# Fitting an antibody Fv to a BON domain-containing protein

The binder covers one face of a helix, the loop that follows it and a neighbouring strand, a surface that mixes hydrophobic side chains with polar and charged ones. The target is a BON domain-containing protein from the Terrabacteria group. Nothing here has been tested at the bench: structures and outcomes are all computed.

Target sequence: MSTYAIRVAGHLDDHWSGRLGGLAITRRADGTTVLTGCLVDQAQLYGVLSGLRDIGATLISLEVGDEVPAD

Starting Fv: VH: QVQLQQSGPGLVKPSQTLSLTCGISGDSGEPALVDWNWLRQSPSRGLEWLGRTYYSSRWKNDYAVSMKSRITINPDTSRNQFSLQLNSVTPEDTAVYYCARVALDIKKKKLVMEVVWGRGTLVTVSS VL: QSVLTQPPSASGTPGQRVTISCSGSSSNIGSGPVNWYQQVPGKPPKLLIYYNNQRPSGVSDRFSGSKSGTSASLAISGLQSEDEADYYCEAKESGTRITVFGGGTKLTVL

Predicted starting complex, target first:
């Protein structure tokens, strides 16, 4: 599993967290939103990206952090 | 390598429906987030996005505001293709029509965008 | 009337650096990524730059992109005769999933 930081345009309500892989949602002063946390594999990552597309969120950037053991 | 093959009539009469099909062949070999798009191009309007279809739990559509009342884009998974229908055409709809596959993928921890275009189909709307 | 504004033409001589501008608004270029396409006459468009400044595999590093505020720019260094083409910018409208294009710039290599 790896850590991710996903930035989208606009501000997202916190209620989207459950539909977006359980990632923490942080609204930024510049008008963007950052989703952070761990995802287990690339399939879950594509599920999050698909969920963002479904709600009309414009993807700005994606950063992938270090791998973290599942235990 | 994915390829797109366009087909459909090159001449359509005013007030009728323009129908085009985009066949999909080849193997991308990788999971990706994919959109299936239709666009067109004319000397007067340049390159214009018409709409897309994509799968997310079910097939969904996005359409350009100017096209919403006349356009339908449908997948046909059994034939590995997707189609464009544009109703009530006028000579202003004369253009080269393109289908395009837009994919977002993650390779080596980086976001990668790939776009494949069909060869284009000239559609003339004339009586 | 395209949503994004590009100059209708640009020109340069071989070896020169040329830039092509793309003007939008806070709801498109100002809030999201910009892509660029190259179209050689008689062929479909080809992705040239994505997410403001990323090059697809196979695209020369003579091409670069940037954006600032509500404007984006495509730069071509070491201009060559095969760079003669139409160039289009693309963005999305914030909150709608709608894709918009510039009107295109015809680049002539003198």
């Amino acid at each position: 599993m790896s850590t991710y930081a996903i930035r989208v345009a606009g501000h997202l309500d916190d209620h989207w967290s459950g539909r977006l892989g359980g990632l923490a949602i942080t609204r930024r002063a510049d008008g963007t939103t950052v989703l952070t946390g761990c995802l287990v594999d690339q399939a879950q990552l594509y599920g999050v990206l698909s969920g963002l597309r479904d709600i009309g969120a414009t993807l700005i950037s994606l950063e992938v952090g270090d791998e973290v053991p599942a235990d | 390598q994915v390829q797109l093959q366009q087909s459909g009539p090159g001449l359509v009469k005013p007030s009728q429906t323009l129908s085009l099909t985009c066949g999909i062949s080849g193997d991308s070999g990788e999971p990706a987030l994919v959109d299936w798009n239709w666009l067109r191009q004319s000397p007067s309007r340049g390159l214009e996005w018409l709409g897309r279809t994509y799968y997310s739990s079910r097939w969904k559509n996005d359409y350009a505001v100017s096209m919403k009342s006349r356009i339908t884009i449908n997948p046909d998974t059994s034939r590995n293709q997707f189609s464009l229908q544009l109703n009530s055409v006028t000579p202003e709809d004369t253009a080269v029509y393109y289908c395009a596959r837009v994919a977002l993928d993650i390779k080596k921890k980086k976001l990668v965008m790939e776009v494949v275009w069909g060869r284009g189909t000239l559609v003339t709307v004339s009586s | 009337q395209s949503v994004l504004t590009q100059p209708p033409s640009a020109s340069g001589t071989p070896g020169q650096r040329v830039t092509i501008s793309c003007s939008g608004s806070s709801s498109n270029i100002g809030s999201g990524p910009v892509n660029w396409y190259q179209q050689v006459p008689g062929k479909p468009p080809k992705l040239l730059i994505y997410y403001n400044n990323q090059r697809p595999s196979g695209v020369s590093d003579r091409f670069s992109g940037s954006k600032s505020g509500t404007s984006a720019s495509l730069a071509i260094s070491g201009l060559q005769s095969e760079d003669e083409a139409d160039y289009y910018c693309e963005a999305k409208e914030s909150g709608t999933r709608i894709t918009v294009f510039g009107g295109g710039t015809k680049l002539t290599v003198l």

HC and LC mark the binder's heavy and light chains, each numbered sequentially rather than by an antibody scheme.

At the start, HC Leu33 lies against Leu49, Ser50 and Arg53 of the target helix, while HC Ile106 meets target Leu45, Tyr46 and Leu62. HC Asp35 and HC Lys60 form salt bridges with target Arg53 and Asp54, respectively. LC Tyr51 covers target Leu59 and Ile60.

## Step 1: HC 33 and LC 32

Threonine in place of HC Leu33, with glutamate in place of LC Gly32, is predicted to be very damaging. The variant has no reliable pose. Threonine is shorter and more polar than leucine and may cover target Leu49, Ser50 and Arg53 poorly, but the new charge near target Thr58 could also be responsible.

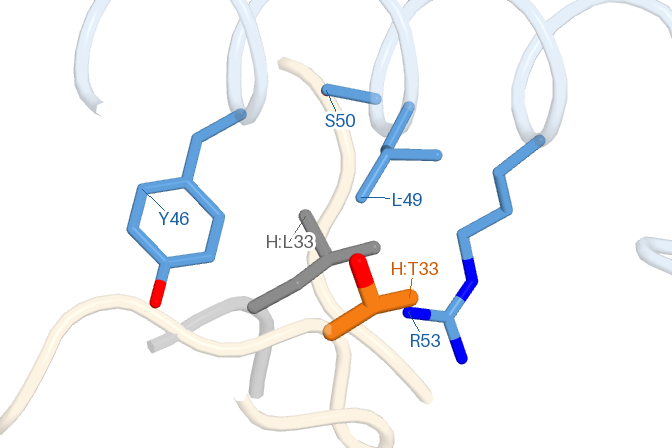
Threonine (orange) in place of HC Leu33 (gray), with target Tyr46, Leu49, Ser50 and Arg53 in blue. The close-ups each come from a single predicted structure, whose polar contacts are dashed; the discussion ignores those that don't recur across predictions.

## Step 2: HC 32 and HC 35

Glycine in place of HC Ala32 and glutamate in place of HC Asp35 together score above the starting design. Glycine, like alanine, only grazes target Tyr46, and the longer acid keeps the salt bridge to target Arg53. HC Leu33 gains packing against target Tyr46, while hydrogen bonds from HC Val34 to target Arg53 and HC Asp105 to target Tyr46 disappear. A more flexible loop may settle better on the helix, though neither change is isolated. Both enter the working design.

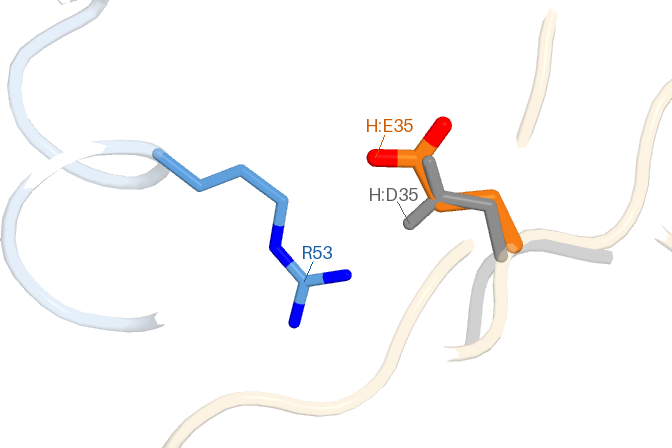
Glutamate in place of HC Asp35, with target Arg53.

## Step 3: HC 35 and HC 105

Aspartate in place of HC Glu35, with phenylalanine in place of HC Asp105, is predicted to be advantageous. Where HC Asp105 hardly reached target Tyr46, the new ring packs against it, plausibly a better partner for an aromatic side chain than a charge. The restored aspartate keeps the salt bridge to target Arg53, which gains backbone hydrogen bonds with HC Val34 and LC Arg97. HC Leu111 leaves target Leu62. Both changes stay, so the working design differs from the start by HC Gly32 and HC Phe105.

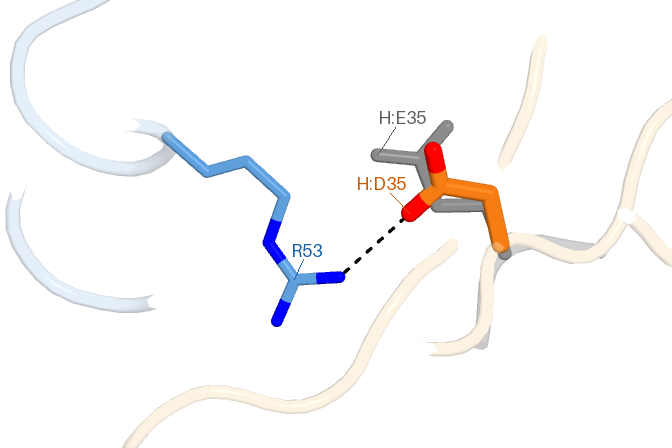
Aspartate in place of HC Glu35, with target Arg53.

## Step 4: HC 109 and LC 92

With phenylalanine in place of HC Lys109 and tyrosine in place of LC Lys92, the variant scores far below the working design. The first lysine rested on target Val64 and the second brushed target Thr58. Rigid rings may fit less easily than flexible chains, but the pose is too uncertain to tell.

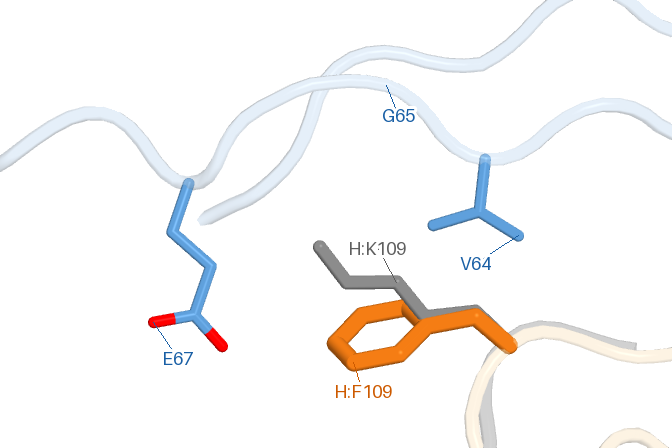
Phenylalanine in place of HC Lys109, overlaid on the earlier pose, with target Val64, Gly65 and Glu67.

## Step 5: HC 32 and HC 35

Tyrosine in place of HC Gly32, with glutamate in place of HC Asp35, is predicted to be severely damaging. No dependable pose emerges. Glutamate paired with target Arg53 in step 2, so suspicion falls on the tyrosine, which may crowd the loop beside target Tyr46.

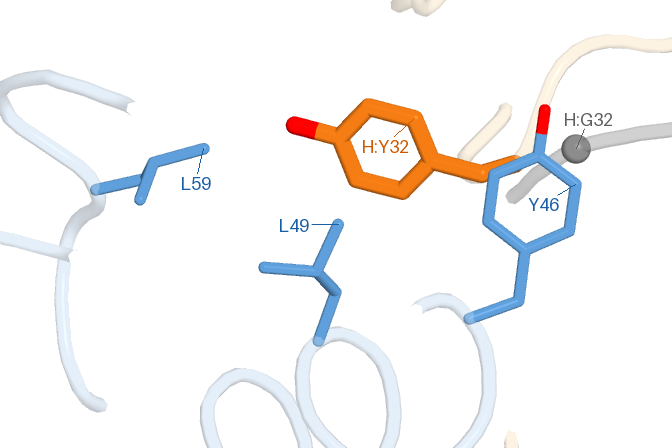
Tyrosine in place of HC Gly32, with target Tyr46, Leu49 and Leu59.

## Step 6: HC 106 and LC 92

Arginine in place of HC Ile106 and glutamate in place of LC Lys92 score far below the working design. The binder cannot be placed with confidence. Isoleucine sat among target Leu45, Tyr46 and Leu62, where burying a charge is probably costly. The charge reversal near target Thr58 may add to the loss.

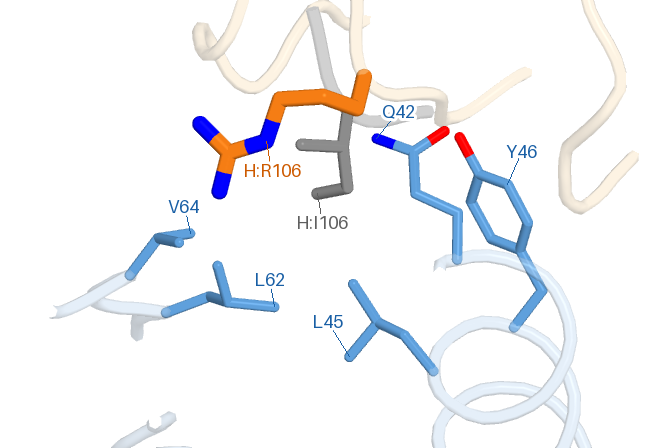
Arginine in place of HC Ile106, overlaid on the earlier pose, with target Leu45, Tyr46 and Leu62.

## Step 7: HC 31 and LC 97

Phenylalanine in place of HC Pro31, with tyrosine in place of LC Arg97, is predicted to be damaging. The phenylalanine gains packing and a backbone hydrogen bond at target Tyr46, which proline only skimmed, but HC Phe105 loses its packing there, suggesting that the rings compete. LC Tyr97 leans on target Arg53, giving up arginine's hydrogen bonds to the backbone of target Arg53 and Asp54 and its contact with target Gly56.

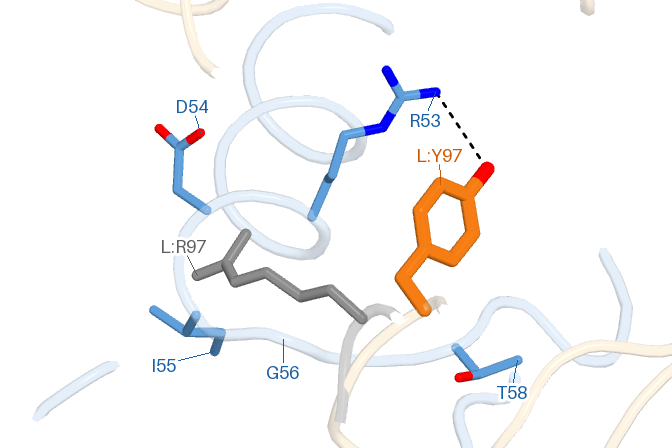
Tyrosine in place of LC Arg97, with target Arg53, Asp54 and Gly56.

## Step 8: HC 33 and LC 33

Putting methionine in place of HC Leu33 and leucine in place of LC Pro33 is predicted to be very damaging. Methionine keeps target Leu49, Ser50 and Arg53 but misses Tyr46, while the LC leucine gains packing on target Ile60. HC Phe105 also leaves target Tyr46, HC Asp35 loses its salt bridge and HC Ser56 loses its bond to target Ser50. The pair seems to loosen the fit along the helix.

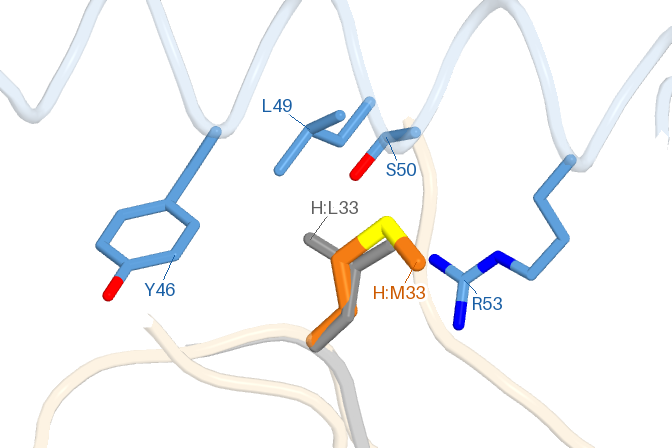
Methionine in place of HC Leu33, with target Tyr46, Leu49, Ser50 and Arg53.

## Step 9: HC 32 and HC 106

A variant with tryptophan in place of HC Gly32 and tyrosine in place of HC Ile106 scores far below the working design. Its placement is unreliable. Both positions border target Tyr46, already met by HC Phe105, so further rings may overfill the space.

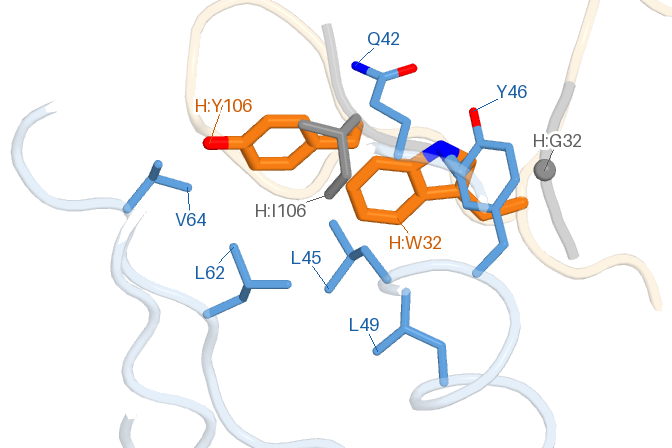
Tyrosine in place of HC Ile106 and tryptophan in place of HC Gly32, with target Leu45, Tyr46, Leu49 and Leu62.

## Step 10: HC 31 and LC 33

Valine in place of HC Pro31 and serine in place of LC Pro33 score below the working design. Like the prolines, they make only glancing contact, at target Tyr46 and Leu59 respectively. However, LC Tyr51 leaves target Ile60 and LC Arg97 loses its bond to the backbone of target Arg53. Proline restricts the backbone, so these residues may matter by holding their loops in shape.

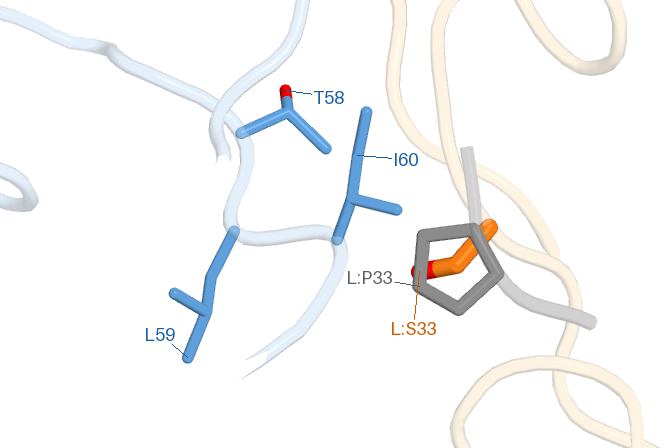
Serine in place of LC Pro33, with target Thr58, Leu59 and Ile60.

## Step 11: HC 55 and HC 109

Histidine in place of HC Tyr55, with tyrosine in place of HC Lys109, is predicted to be damaging. The first keeps the backbone hydrogen bond to target Arg53, and the second still rests on target Val64. The cost may be indirect, as HC Ser56 loses target Ser50 and HC Ile106 loses target Leu62.

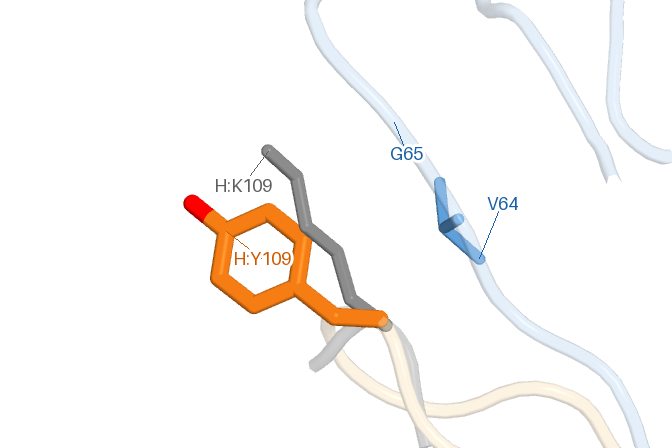
Tyrosine in place of HC Lys109, with target Val64 and Gly65.

## Step 12: HC 104 and LC 31

With glycine in place of HC Leu104 and asparagine in place of LC Ser31, the Fv scores far below the working design. Both positions touch the target only lightly, before and after. Elsewhere, HC Leu111 gains target Ser61 and Leu62, but LC Tyr51 stops packing against target Leu59 and Ile60, and HC Leu33 leaves target Tyr46. The removed leucine may have braced the surrounding loops.

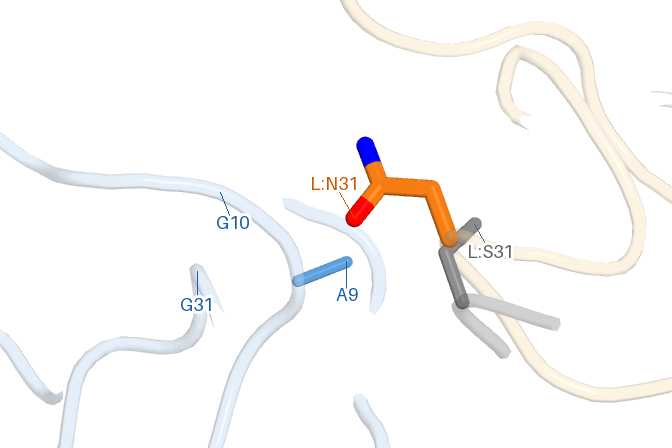
Asparagine in place of LC Ser31, with target Ala9, Gly10 and Gly31.

## Step 13: HC 31 and HC 56

Tryptophan in place of HC Pro31, with lysine in place of HC Ser56, is predicted to be highly damaging. No trustworthy pose results. The small serine formed hydrogen bonds to target Ser50 and Asp54, and lysine may be too long for that site despite the nearby acid. Tryptophan beside target Tyr46 is another possible cause.

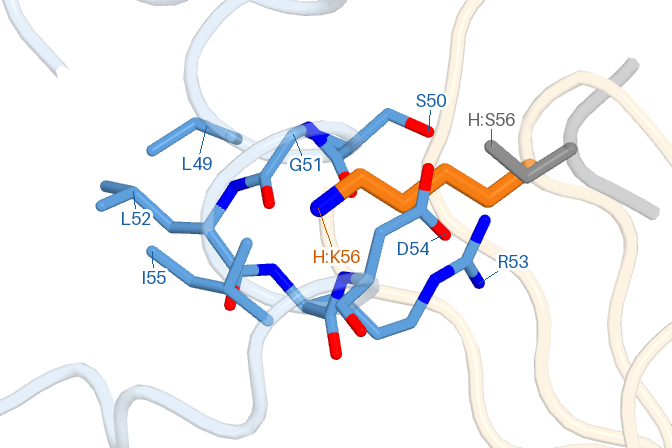
Lysine in place of HC Ser56, overlaid on the earlier pose, with target Leu49 through Ile55.

## Step 14: HC 32 and HC 54

Arginine in place of HC Gly32 and glutamine in place of HC Tyr54 score below the working design. Arginine, like glycine, scarcely meets target Tyr46, and glutamine takes over the ring's packing against target Arg53. New contacts include a salt bridge from HC Lys109 to target Asp66, but HC Leu33, Asp35 and Ser56 lose their links to target Tyr46, Arg53 and Ser50, respectively. The combined losses along the helix seem to outweigh the gains.

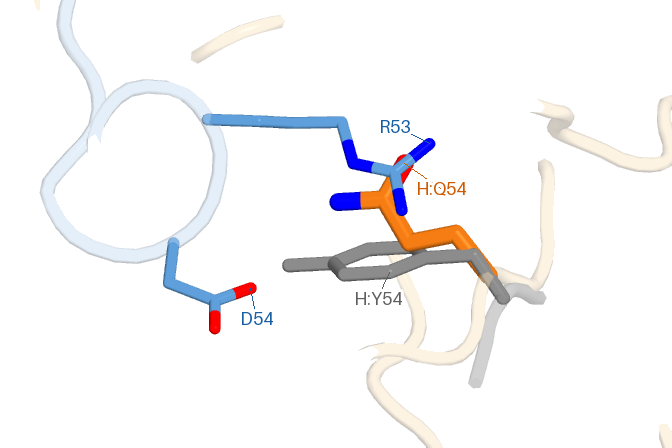
Glutamine in place of HC Tyr54, with target Arg53 and Asp54.

## Step 15: LC 32 and LC 51

Tyrosine in place of LC Gly32, with lysine in place of LC Tyr51, is predicted to be severely damaging. The new tyrosine reaches target Ala9 and Thr58, where glycine had no lasting contact. LC Tyr51, however, covered target Leu59 and Ile60 and bonded to the Leu59 backbone, whereas lysine merely grazes Ile60. A ring added nearby apparently cannot make up for this one.

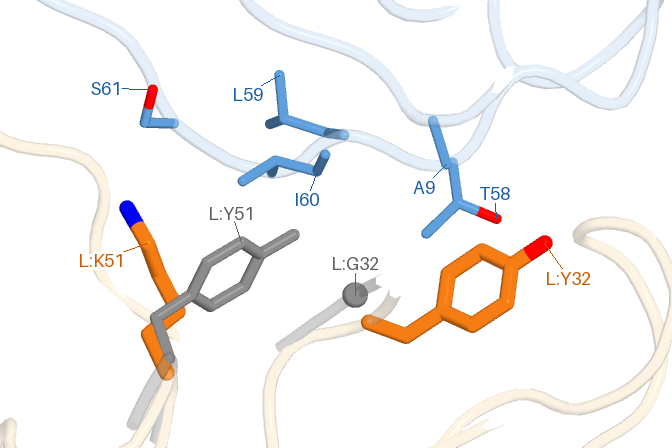
Lysine in place of LC Tyr51 and tyrosine in place of LC Gly32, with target Ala9, Thr58, Leu59 and Ile60.

## Step 16: HC 56 and HC 109

Asparagine in place of HC Ser56 and methionine in place of HC Lys109 score far below the working design. Asparagine keeps the hydrogen bonds to target Ser50 and Asp54 and, along with HC Lys60, adds packing on the latter. Methionine still meets target Val64. These contacts do not explain the drop.

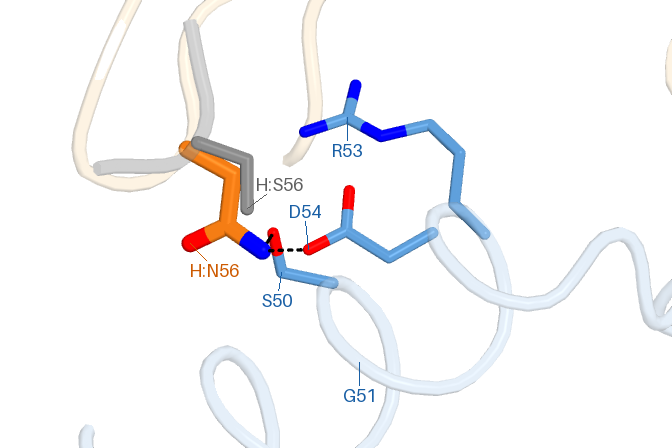
Asparagine in place of HC Ser56, with target Ser50, Gly51, Arg53 and Asp54.

## Step 17: HC 106 and LC 97

Leucine in place of HC Ile106, with asparagine in place of LC Arg97, is predicted to be advantageous. Leucine keeps the backbone hydrogen bond to target Tyr46 but shifts its packing from target Leu45, Tyr46 and Leu62 to Gln42 and Val64. Asparagine holds the backbone of target Arg53 while releasing target Asp54 and Gly56. HC Lys60 gains packing on target Asp54, and HC Asp35 loses its salt bridge. Leucine's different branching or the compact amide may fit better, though the contacts give no clear reason. Both changes join the working design.

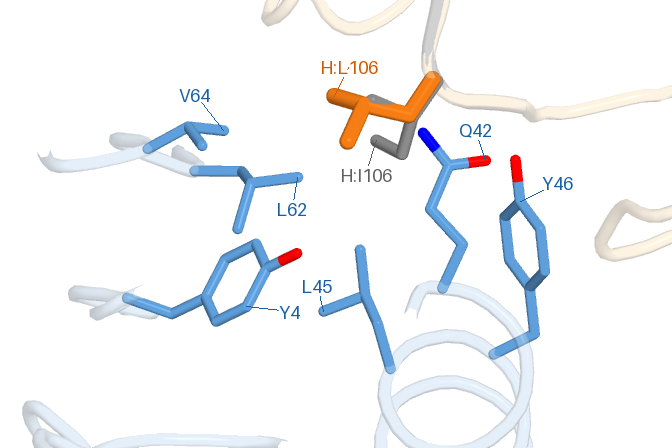
Leucine in place of HC Ile106, with target Gln42, Leu45, Tyr46, Leu62 and Val64.

## Step 18: HC 113 and LC 52

With isoleucine in place of HC Met113 and aspartate in place of LC Asn52, the variant scores far below the working design. Its pose is uncertain, and neither original residue had a persistent target contact, so the interface offers no explanation. An effect on loop support is possible.

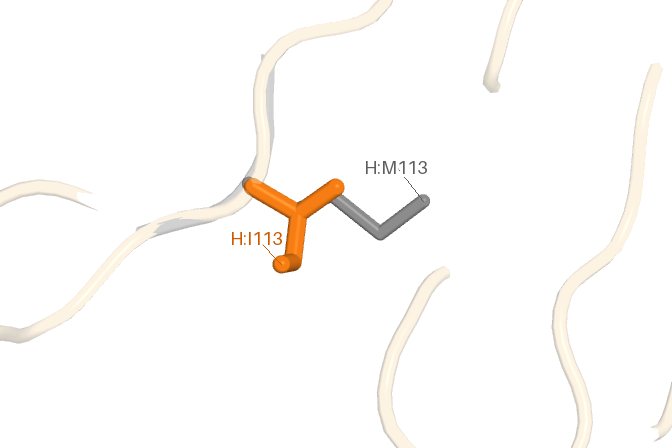
Isoleucine in place of HC Met113, overlaid on the earlier pose, with no target residue near enough to draw.

## The resulting design

The best design is that of step 17, which scores far above the start and has a confidently predicted interface. It carries glycine in place of HC Ala32, phenylalanine in place of HC Asp105, leucine in place of HC Ile106 and asparagine in place of LC Arg97.

Final Fv: VH: QVQLQQSGPGLVKPSQTLSLTCGISGDSGEPGLVDWNWLRQSPSRGLEWLGRTYYSSRWKNDYAVSMKSRITINPDTSRNQFSLQLNSVTPEDTAVYYCARVALFLKKKKLVMEVVWGRGTLVTVSS VL: QSVLTQPPSASGTPGQRVTISCSGSSSNIGSGPVNWYQQVPGKPPKLLIYYNNQRPSGVSDRFSGSKSGTSASLAISGLQSEDEADYYCEAKESGTNITVFGGGTKLTVL

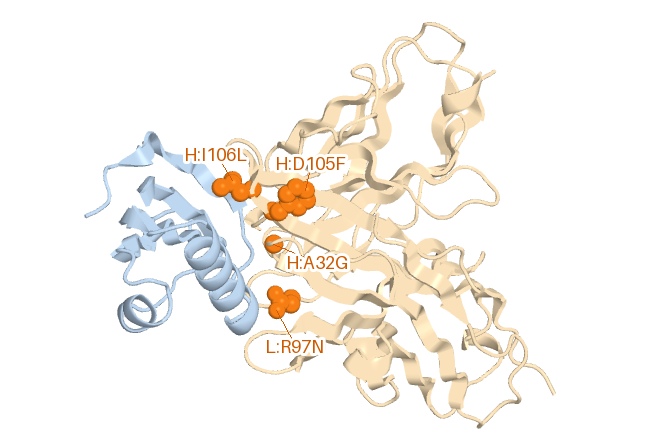
The final complex, with the target pale blue, the binder pale orange and side chains that differ from the start as orange spheres.

## What this target wants from a binder

Because the changes come in pairs, preferences at single positions are inferences. Along the target helix, the predictions favor well-sized hydrophobic side chains: phenylalanine at HC 105 and proline at HC 31 against target Tyr46, leucine at HC 106 by target Gln42 and Val64, and leucine at HC 33 over target Leu49, Ser50 and Arg53. HC 32 does best as glycine.

Around target Arg53 and Asp54, they favor backbone hydrogen bonds involving HC Val34, HC Tyr55 and LC Asn97, together with the ring of HC Tyr54, the small hydroxyl of HC Ser56 and the charge of HC Lys60. The HC Asp35 salt bridge appears dispensable. Beyond the helix, they favor LC Tyr51 on target Leu59 and Ile60, and HC Lys109 on target Val64.

The predictions argue against bulk at HC 31, 32 or 56, a charge or ring at HC 106, and replacing HC Leu33, HC Lys109, LC Pro33 or LC Tyr51. They also disfavor gaining contacts at the rim at the expense of the packing on target Tyr46, Leu59 and Ile60.